Fitting a helical minibinder to a bacterial peptidylprolyl isomerase

An arginine projects from a helix of the peptidylprolyl isomerase of a Xanthomonadales bacterium, offering a binder both a charged tip to pair with and a long stem to lie against. Around it are a hydrophobic patch and an acidic stretch of helix.

Target sequence: MAIFINKVEISDEEIGREMQYHPAETREGAWHSAAQSLVIRQLLLQQAANNGLSADDALNSSSQQEEAVIDQLLEQDVKVPQADTATCRRFYDTHQESFIDKESGQRRAFDEVHEQIRGYIHTKAMRVAVAEYIKALSFEAEIKGFDL

Starting binder sequence: MEKEREEEASEELLRKLIRKIKEIMKQAPKMSIEELLNRIDKVEDMARKNGLDPKIYHRLRIRIAIALFQIQKRKQ

Predicted complex (target, then binder):
Amino acid sequence: MAIFINKVEISDEEIGREMQYHPAETREGAWHSAAQSLVIRQLLLQQAANNGLSADDALNSSSQQEEAVIDQLLEQDVKVPQADTATCRRFYDTHQESFIDKESGQRRAFDEVHEQIRGYIHTKAMRVAVAEYIKALSFEAEIKGFDL
Amino acid sequence: MEKEREEEASEELLRKLIRKIKEIMKQAPKMSIEELLNRIDKVEDMARKNGLDPKIYHRLRIRIAIALFQIQKRKQ
Repeated sequence: MAIFINKVEISDEEIGREMQYHPAETREGAWHSAAQSLVIRQLLLQQAANNGLSADDALNSSSQQEEAVIDQLLEQDVKVPQADTATCRRFYDTHQESFIDKESGQRRAFDEVHEQIRGYIHTKAMRVAVAEYIKALSFEAEIKGFDL
Repeated sequence: MEKEREEEASEELLRKLIRKIKEIMKQAPKMSIEELLNRIDKVEDMARKNGLDPKIYHRLRIRIAIALFQIQKRKQ
């Protein structure tokens, strides 16, 4: 059954070519993984086009150009604020075991690990925010032939 | 010149880290979600320890977030 995202087809040929990047125990598993990847990519590319990010790049579409457009879209539309110091301190206080220096047995000071904590919290928040963004796109889209 | 070389080195490092992420994702069906996240965390640690330019590091975060969304959907 052919897959359509807002009336744009993802062909069996495209899925077949993508399958080489999706090893699985069965052909059906590889097909599903490949199809899922292409559906997500199509949702993101269509949203980028709606935002005017891909007009000229669509004429020269390569895998690298599409990745760059998707990066621009998410950078623009998914805003994750940096964790403030209070949030970082709460993390530090609730994960004290994670900050004990094995060699000395002493807890590393907050100021010593503050930036590490900030980066970790930001990374986790980014993962959640991207997932919610893609879910929202899939909810609004007309998807035929595949359950995301 | 020095600035351009640092950008090229950062782009090369980004490409290497993305290849590591793709390889990890190929093996993801055979590992637990905890092991997957641990391997991903190690790739991000490599980016931070090697001083990847913040804008380029943000691109790595995006790639990882998309890849994890795919895998977590399949493991649900």

All structures and outcomes described here are computed predictions, and none has been tested in the laboratory.

The arginine is target R127. The 76-residue binder meets its charge with D41 and E44 from helix 2, and its stem with A65 and L68 from helix 3. Helix 3 also lays F69 on the hydrophobic patch and turns R59 and R63 toward target D71. Each design below mutates the parent, the best binder up to that point.

The first design, I62W+I66M+F69W, makes the modelled interaction far weaker. In the parent, these helix 3 positions are already in contact: I62 with target D71 and L74, I66 with target L74, and F69 with target I40, A131, I134 and K135. The mutant cannot be placed reliably on the target. Its bulky tryptophans may overfill the interface, though no single mutation can be blamed.

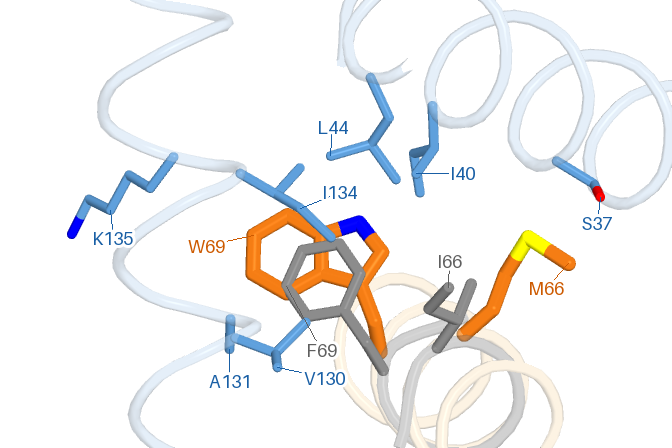
F69W and I66M, with old side chains in gray, new ones in orange, and target residues including I40, A131 and I134 in blue. In every panel, a dashed line is a polar contact in that particular model; the text counts only contacts that most of the models share.

With H58L+R61K+K73M, the modelled interaction gets stronger. Binder L58 only grazes target E75, where histidine rested, and M73 gives up the lysine's hydrogen bond to the backbone of target L148. K61 keeps the arginine's bond to target H122 but not its contacts with T123 and M126. Binder R63 trades a backbone hydrogen bond with target E67 for a salt bridge. That pairing may help, but the mostly thinner contacts do not readily explain the gain. This design becomes the parent.

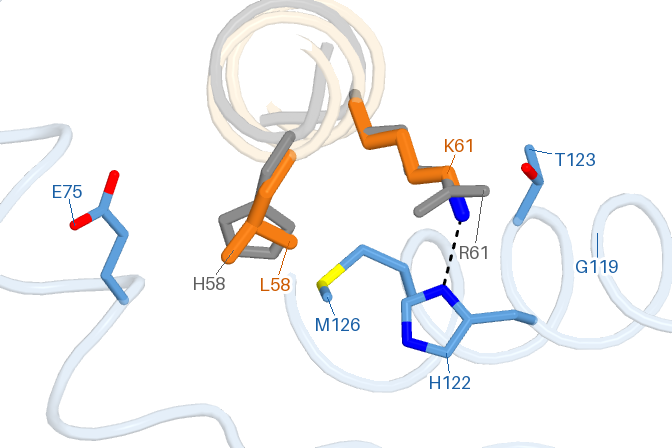
R61K and H58L beside target E75, H122, T123 and M126.

I62R+Q70M strengthens the modelled interaction and is carried forward. Binder R62 lies against target L74 and E75, as isoleucine did, and also reaches M126. M70 takes over the glutamine's contacts with target S37 and I40. Arginine plausibly suits a spot where nonpolar and acidic residues meet, and methionine a spot beside an isoleucine, but their contributions cannot be separated.

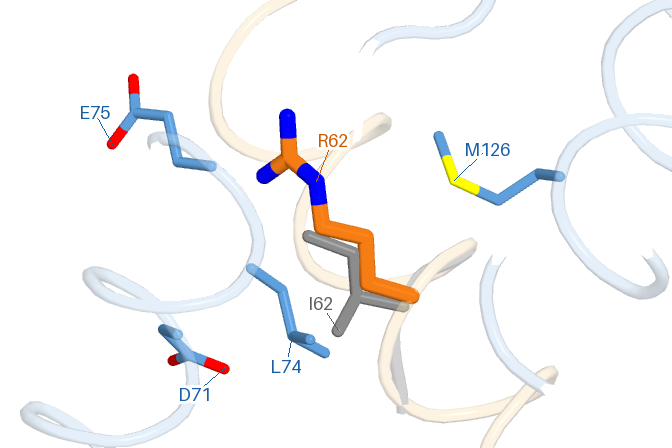
I62R among target D71, L74, E75 and M126.

E2S+D53N leaves the modelled interaction about the same. Position 2 in helix 1 and position 53 in a loop make no lasting contact with the target before or after losing their charges. The parent is kept.

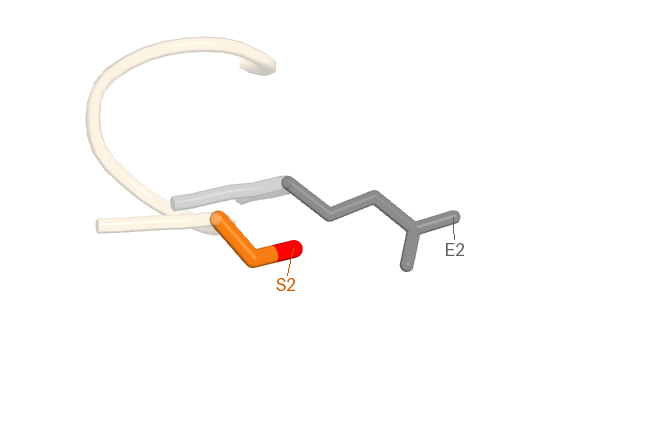
E2S, with no target residue near enough to draw.

After D41Q+F69L, the modelled interaction is essentially unchanged. Binder Q41 loses the salt bridge to target R127, which suggests that this bridge is dispensable while binder E44 remains. L69 still covers target A131 and I134 but releases I40 and K135, and binder M73 settles against target Q36. A smaller hydrophobic residue at 69 seems tolerable, but the parent stays.

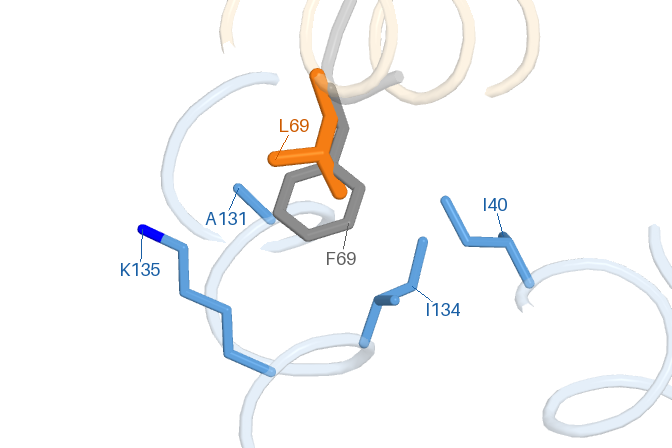
F69L against target I40, A131, I134 and K135.

R63P+L68I weakens the modelled interaction greatly, and no dependable arrangement of the complex emerges. The parent's R63 pairs with target E67 and D71, while L68 leans on target R127. Proline removes that positive charge and lacks the backbone hydrogen a helix needs, so it probably disturbs helix 3. Isoleucine, branched close to the backbone, may add strain.

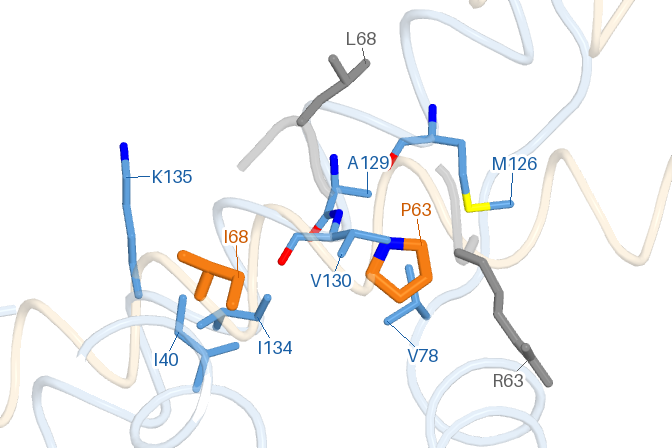
R63P and L68I, with the variant overlaid on the parent's pose, near target I40, M126, V130 and I134.

For L58F+A65V, the modelled interaction is much weaker. Binder A65 nestles against target M126, R127 and V130, whereas valine reaches only R127. F58 loses even the leucine's light contacts. The binder moves, parting its K26, R59 and K61 from target P23, D71 and H122, respectively. One likely reading is that position 65 has room for little more than a methyl group, although F58 may share the blame.

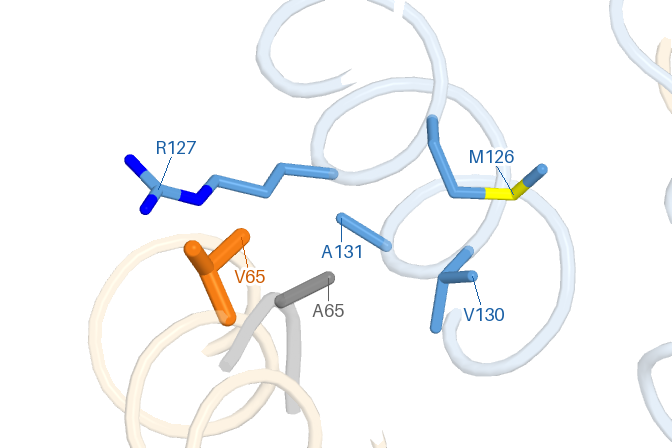
A65V beside target M126, R127, V130 and A131.

R62M+L68E+R74L gives a weaker modelled interaction. Binder M62 keeps the arginine's neighbours, and L74 touches target S33 without the former hydrogen bond. E68 gains a salt bridge to target R127, but the binder shifts and its E44 loses that same partner. Binder R59 and K26 also let go of target D71 and P23. A new salt bridge can apparently compete with an existing one instead of adding to it.

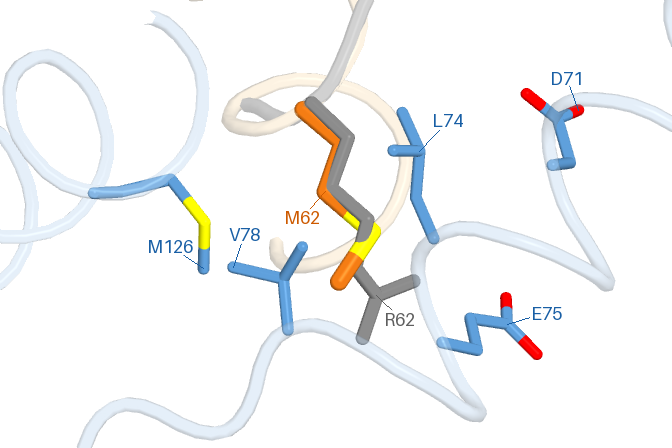
R62M near target L74, E75, V78 and M126.

K61E+R62H makes little difference to the modelled interaction. Like the parent's lysine, binder E61 hydrogen bonds to target H122 and T123, and it adds a bond to the T123 backbone. Histidine and threonine can each donate or accept hydrogen bonds, which may explain why either charge serves. H62 preserves the arginine's packing. Binder R48 and Y57 gain contacts while K26 leaves target Y21, and the parent is retained.

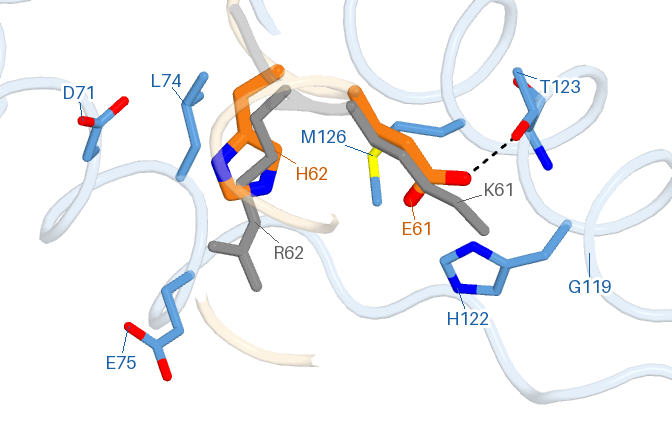
K61E and R62H with target L74, E75, H122, T123 and M126.

With E44Q+L58F+R63K, the modelled interaction becomes far weaker. Neutral Q44 cannot keep the salt bridge to target R127, and K63 pairs with target E67 but no longer with D71. Binder F58 now rests on target H122 and R62 picks up target D71, while K26 loses target Y21. Disrupted charge pairing is a plausible cause, but F58 has appeared in another much weaker design and remains suspect.

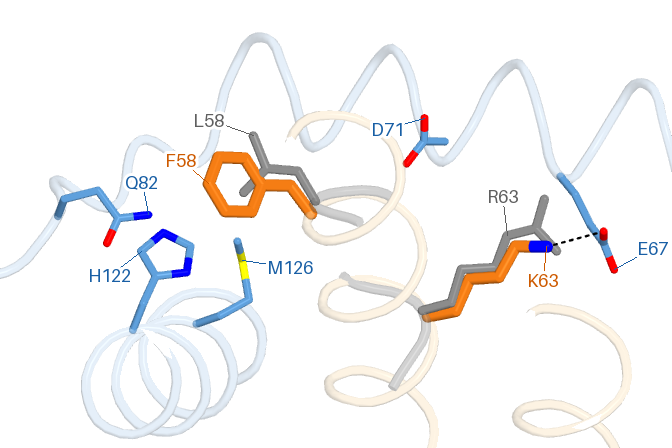
R63K and L58F near target E67, D71, H122 and M126.

D41F+R63Q+F69A sharply weakens the modelled interaction. Binder F41 abandons target R127 for Q116 and Y120, Q63 merely brushes target E67, and A69 reaches only A131 of the target's hydrophobic patch. In the shifted complex, binder E44 and A65 also lose target R127. Removing charge pairs and hydrophobic cover together probably costs more than the new contacts return.

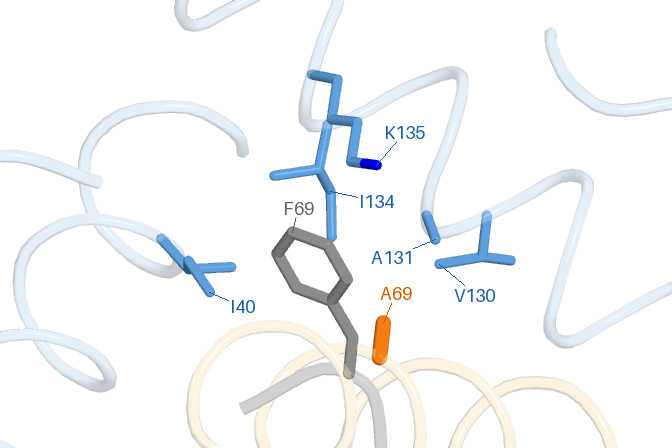
F69A facing target I40, A131, I134 and K135.

K26R+R62G yields a much weaker modelled interaction. The parent's K26, in helix 1, lies on target Y21 and P23, but R26 finds no stable partner as the binder moves. G62 loses target L74, E75 and M126 and ends up loosely beside K79, V80 and P81. Glycine has no side chain to pack and tends to destabilize helices, which could account for the displacement.

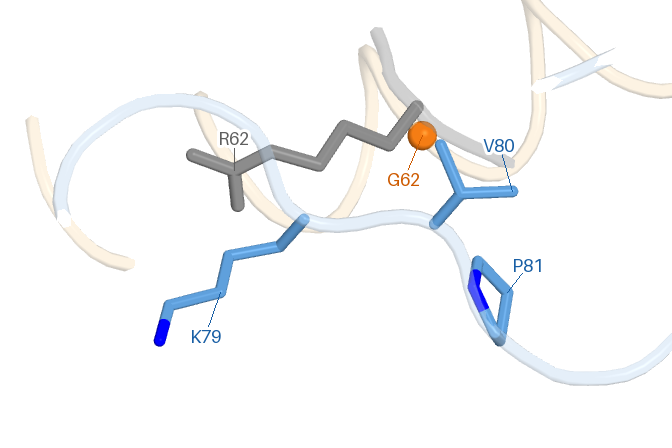
R62G, with the old binder overlaid on the new pose, near target K79, V80 and P81.

Under L68M+M73K, the modelled interaction gets weaker. Binder M68 contacts target V130 in place of R127, and the restored K73 does not recover its original bond to target L148. The binder shifts, breaking the contacts of K26 with target P23 and R63's packing on target E67, along with R74's hydrogen bond to target S33. Leucine's shape at 68 may help hold helix 3 in register, though either mutation could be responsible.

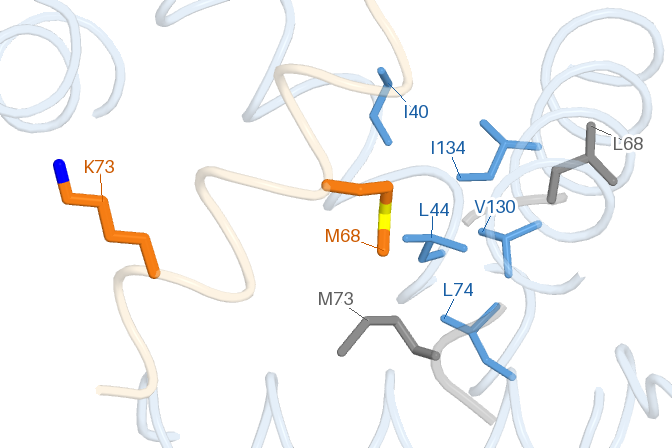
L68M and M73K, with the old binder overlaid on the new pose, near target I40, L74, V130 and I134.

K61D+R62Q leaves the modelled interaction far weaker, with no trustworthy placement of the binder. Since glutamate is tolerated at 61, negative charge alone is an unlikely cause. Aspartate may be too short to reach target H122 and T123, and it favors helices less. Glutamine might also replace arginine poorly against target L74, E75 and M126.

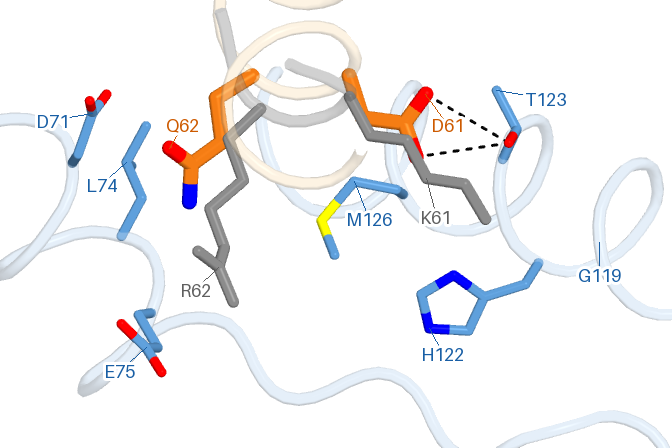
K61D and R62Q beside target L74, E75, H122, T123 and M126.

K26R+I40F makes the modelled interaction stronger, and this design becomes the parent. Binder R26 lies on target Y21 and P23 as lysine did, and its flat guanidinium group may suit those rings. F40, in helix 2, only skims target R127, like the isoleucine before it. The new contacts arise elsewhere: binder M73 meets target L148, and R74 gains a hydrogen bond to target S37 and a backbone hydrogen bond with target Q36. Neither mutation can claim the gain alone, but the result points to R62G as the likelier problem in K26R+R62G.

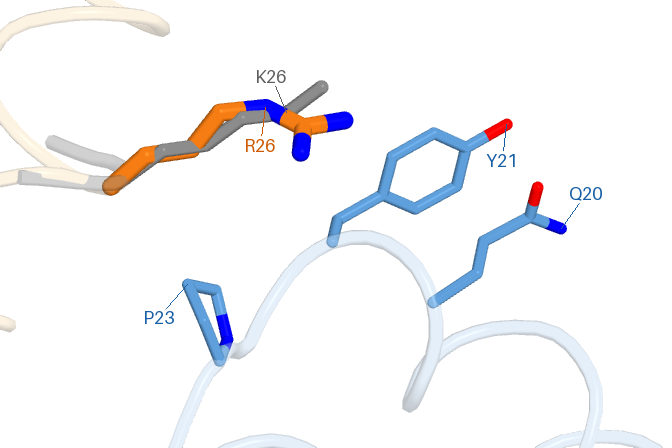
K26R next to target Q20, Y21 and P23.

With E8R+P54E, the modelled interaction holds steady. Position 8 in helix 1 and position 54 in helix 3 have no persistent target contact in either form, and neither mutation is kept.

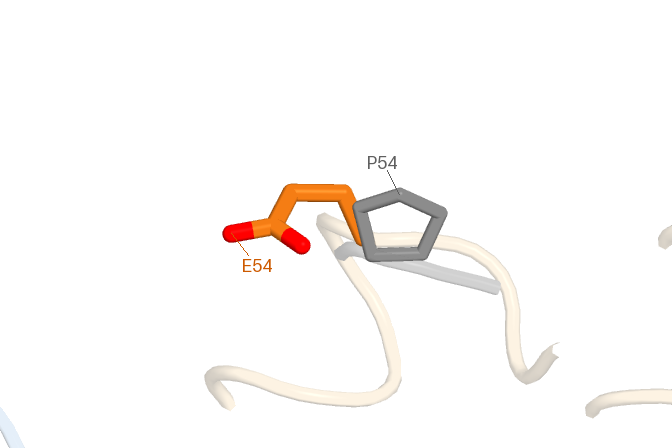
P54E, with no target residue close enough to show.

L14Y+P29S produces no clear change in the modelled interaction, so the parent stands. In helix 1, position 14 stays clear of the target and position 29 still just brushes target P23. Binder R62 takes over from R63 in pairing with target D71, while K61 and R74 lose hydrogen bonds to target T123 and Q36, respectively. The neighbouring arginines seem able to trade roles here.

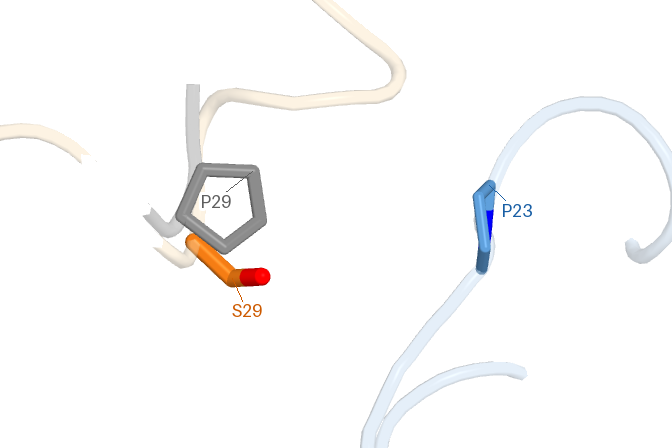
P29S beside target P23.

F40Q+A65W weakens the modelled interaction severely, and the binder finds no reliable position. The parent's F40 has only marginal contact with target R127, whereas A65 sits directly against target M126, R127 and V130. Tryptophan probably cannot fit there, in agreement with the valine design, although neither tests position 65 alone.

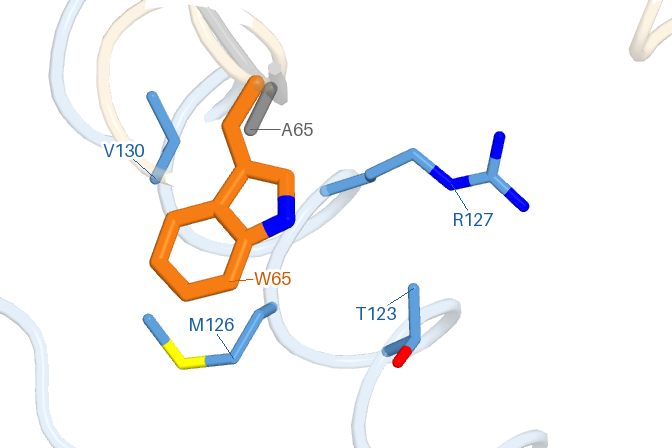
A65W against target T123, M126, R127 and V130.

The best design overall carries K26R+I40F+H58L+R61K+I62R+Q70M+K73M. Its modelled interaction is far stronger than that of the starting binder, and its interface is predicted with confidence.

Final binder sequence: MEKEREEEASEELLRKLIRKIKEIMRQAPKMSIEELLNRFDKVEDMARKNGLDPKIYLRLKRRIAIALFMIQMRKQ

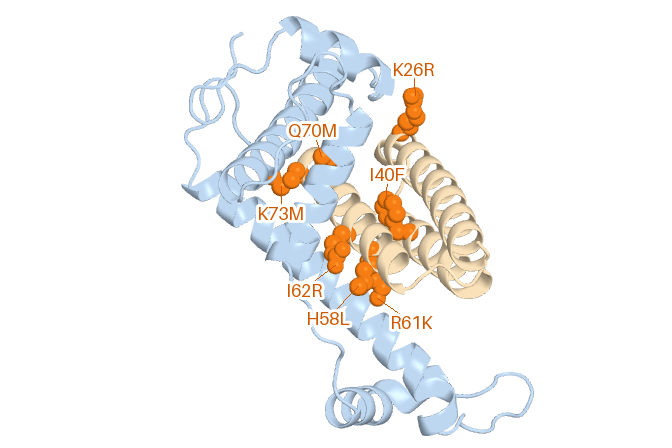
The whole final complex, with the target in pale blue, the binder in pale orange, and side chains that differ from the start as orange spheres.

The predictions favor a binder that lays helix 3 closely along the target and surrounds target R127 with glutamate at 44, alanine at 65 and leucine at 68. The acid at binder position 41 appears optional. Arginines at 59 and 63 suit the target's acidic E67 and D71, and position 62 does best with arginine or histidine across target L74, E75 and M126. Position 61 wants a long polar side chain, of either charge, that reaches target H122 and T123. Phenylalanine or leucine at 69 covers the hydrophobic patch, with methionines at 70 and 73 nearby. At the edges, arginine at 26 rests on target Y21 and P23, and arginine at 74 hydrogen bonds to target H22, S33 and S37.

The predictions disfavor larger residues at binder position 65, phenylalanine at 58, aspartate at 61, tryptophan at 62 or 69, alanine at 69, replacements for R63 or L68, and glycine or proline in the middle of helix 3. Because the mutations come in groups, each of these preferences is an inference. Together they favor side chains that fill the available space and meet the target's charges without moving helix 3.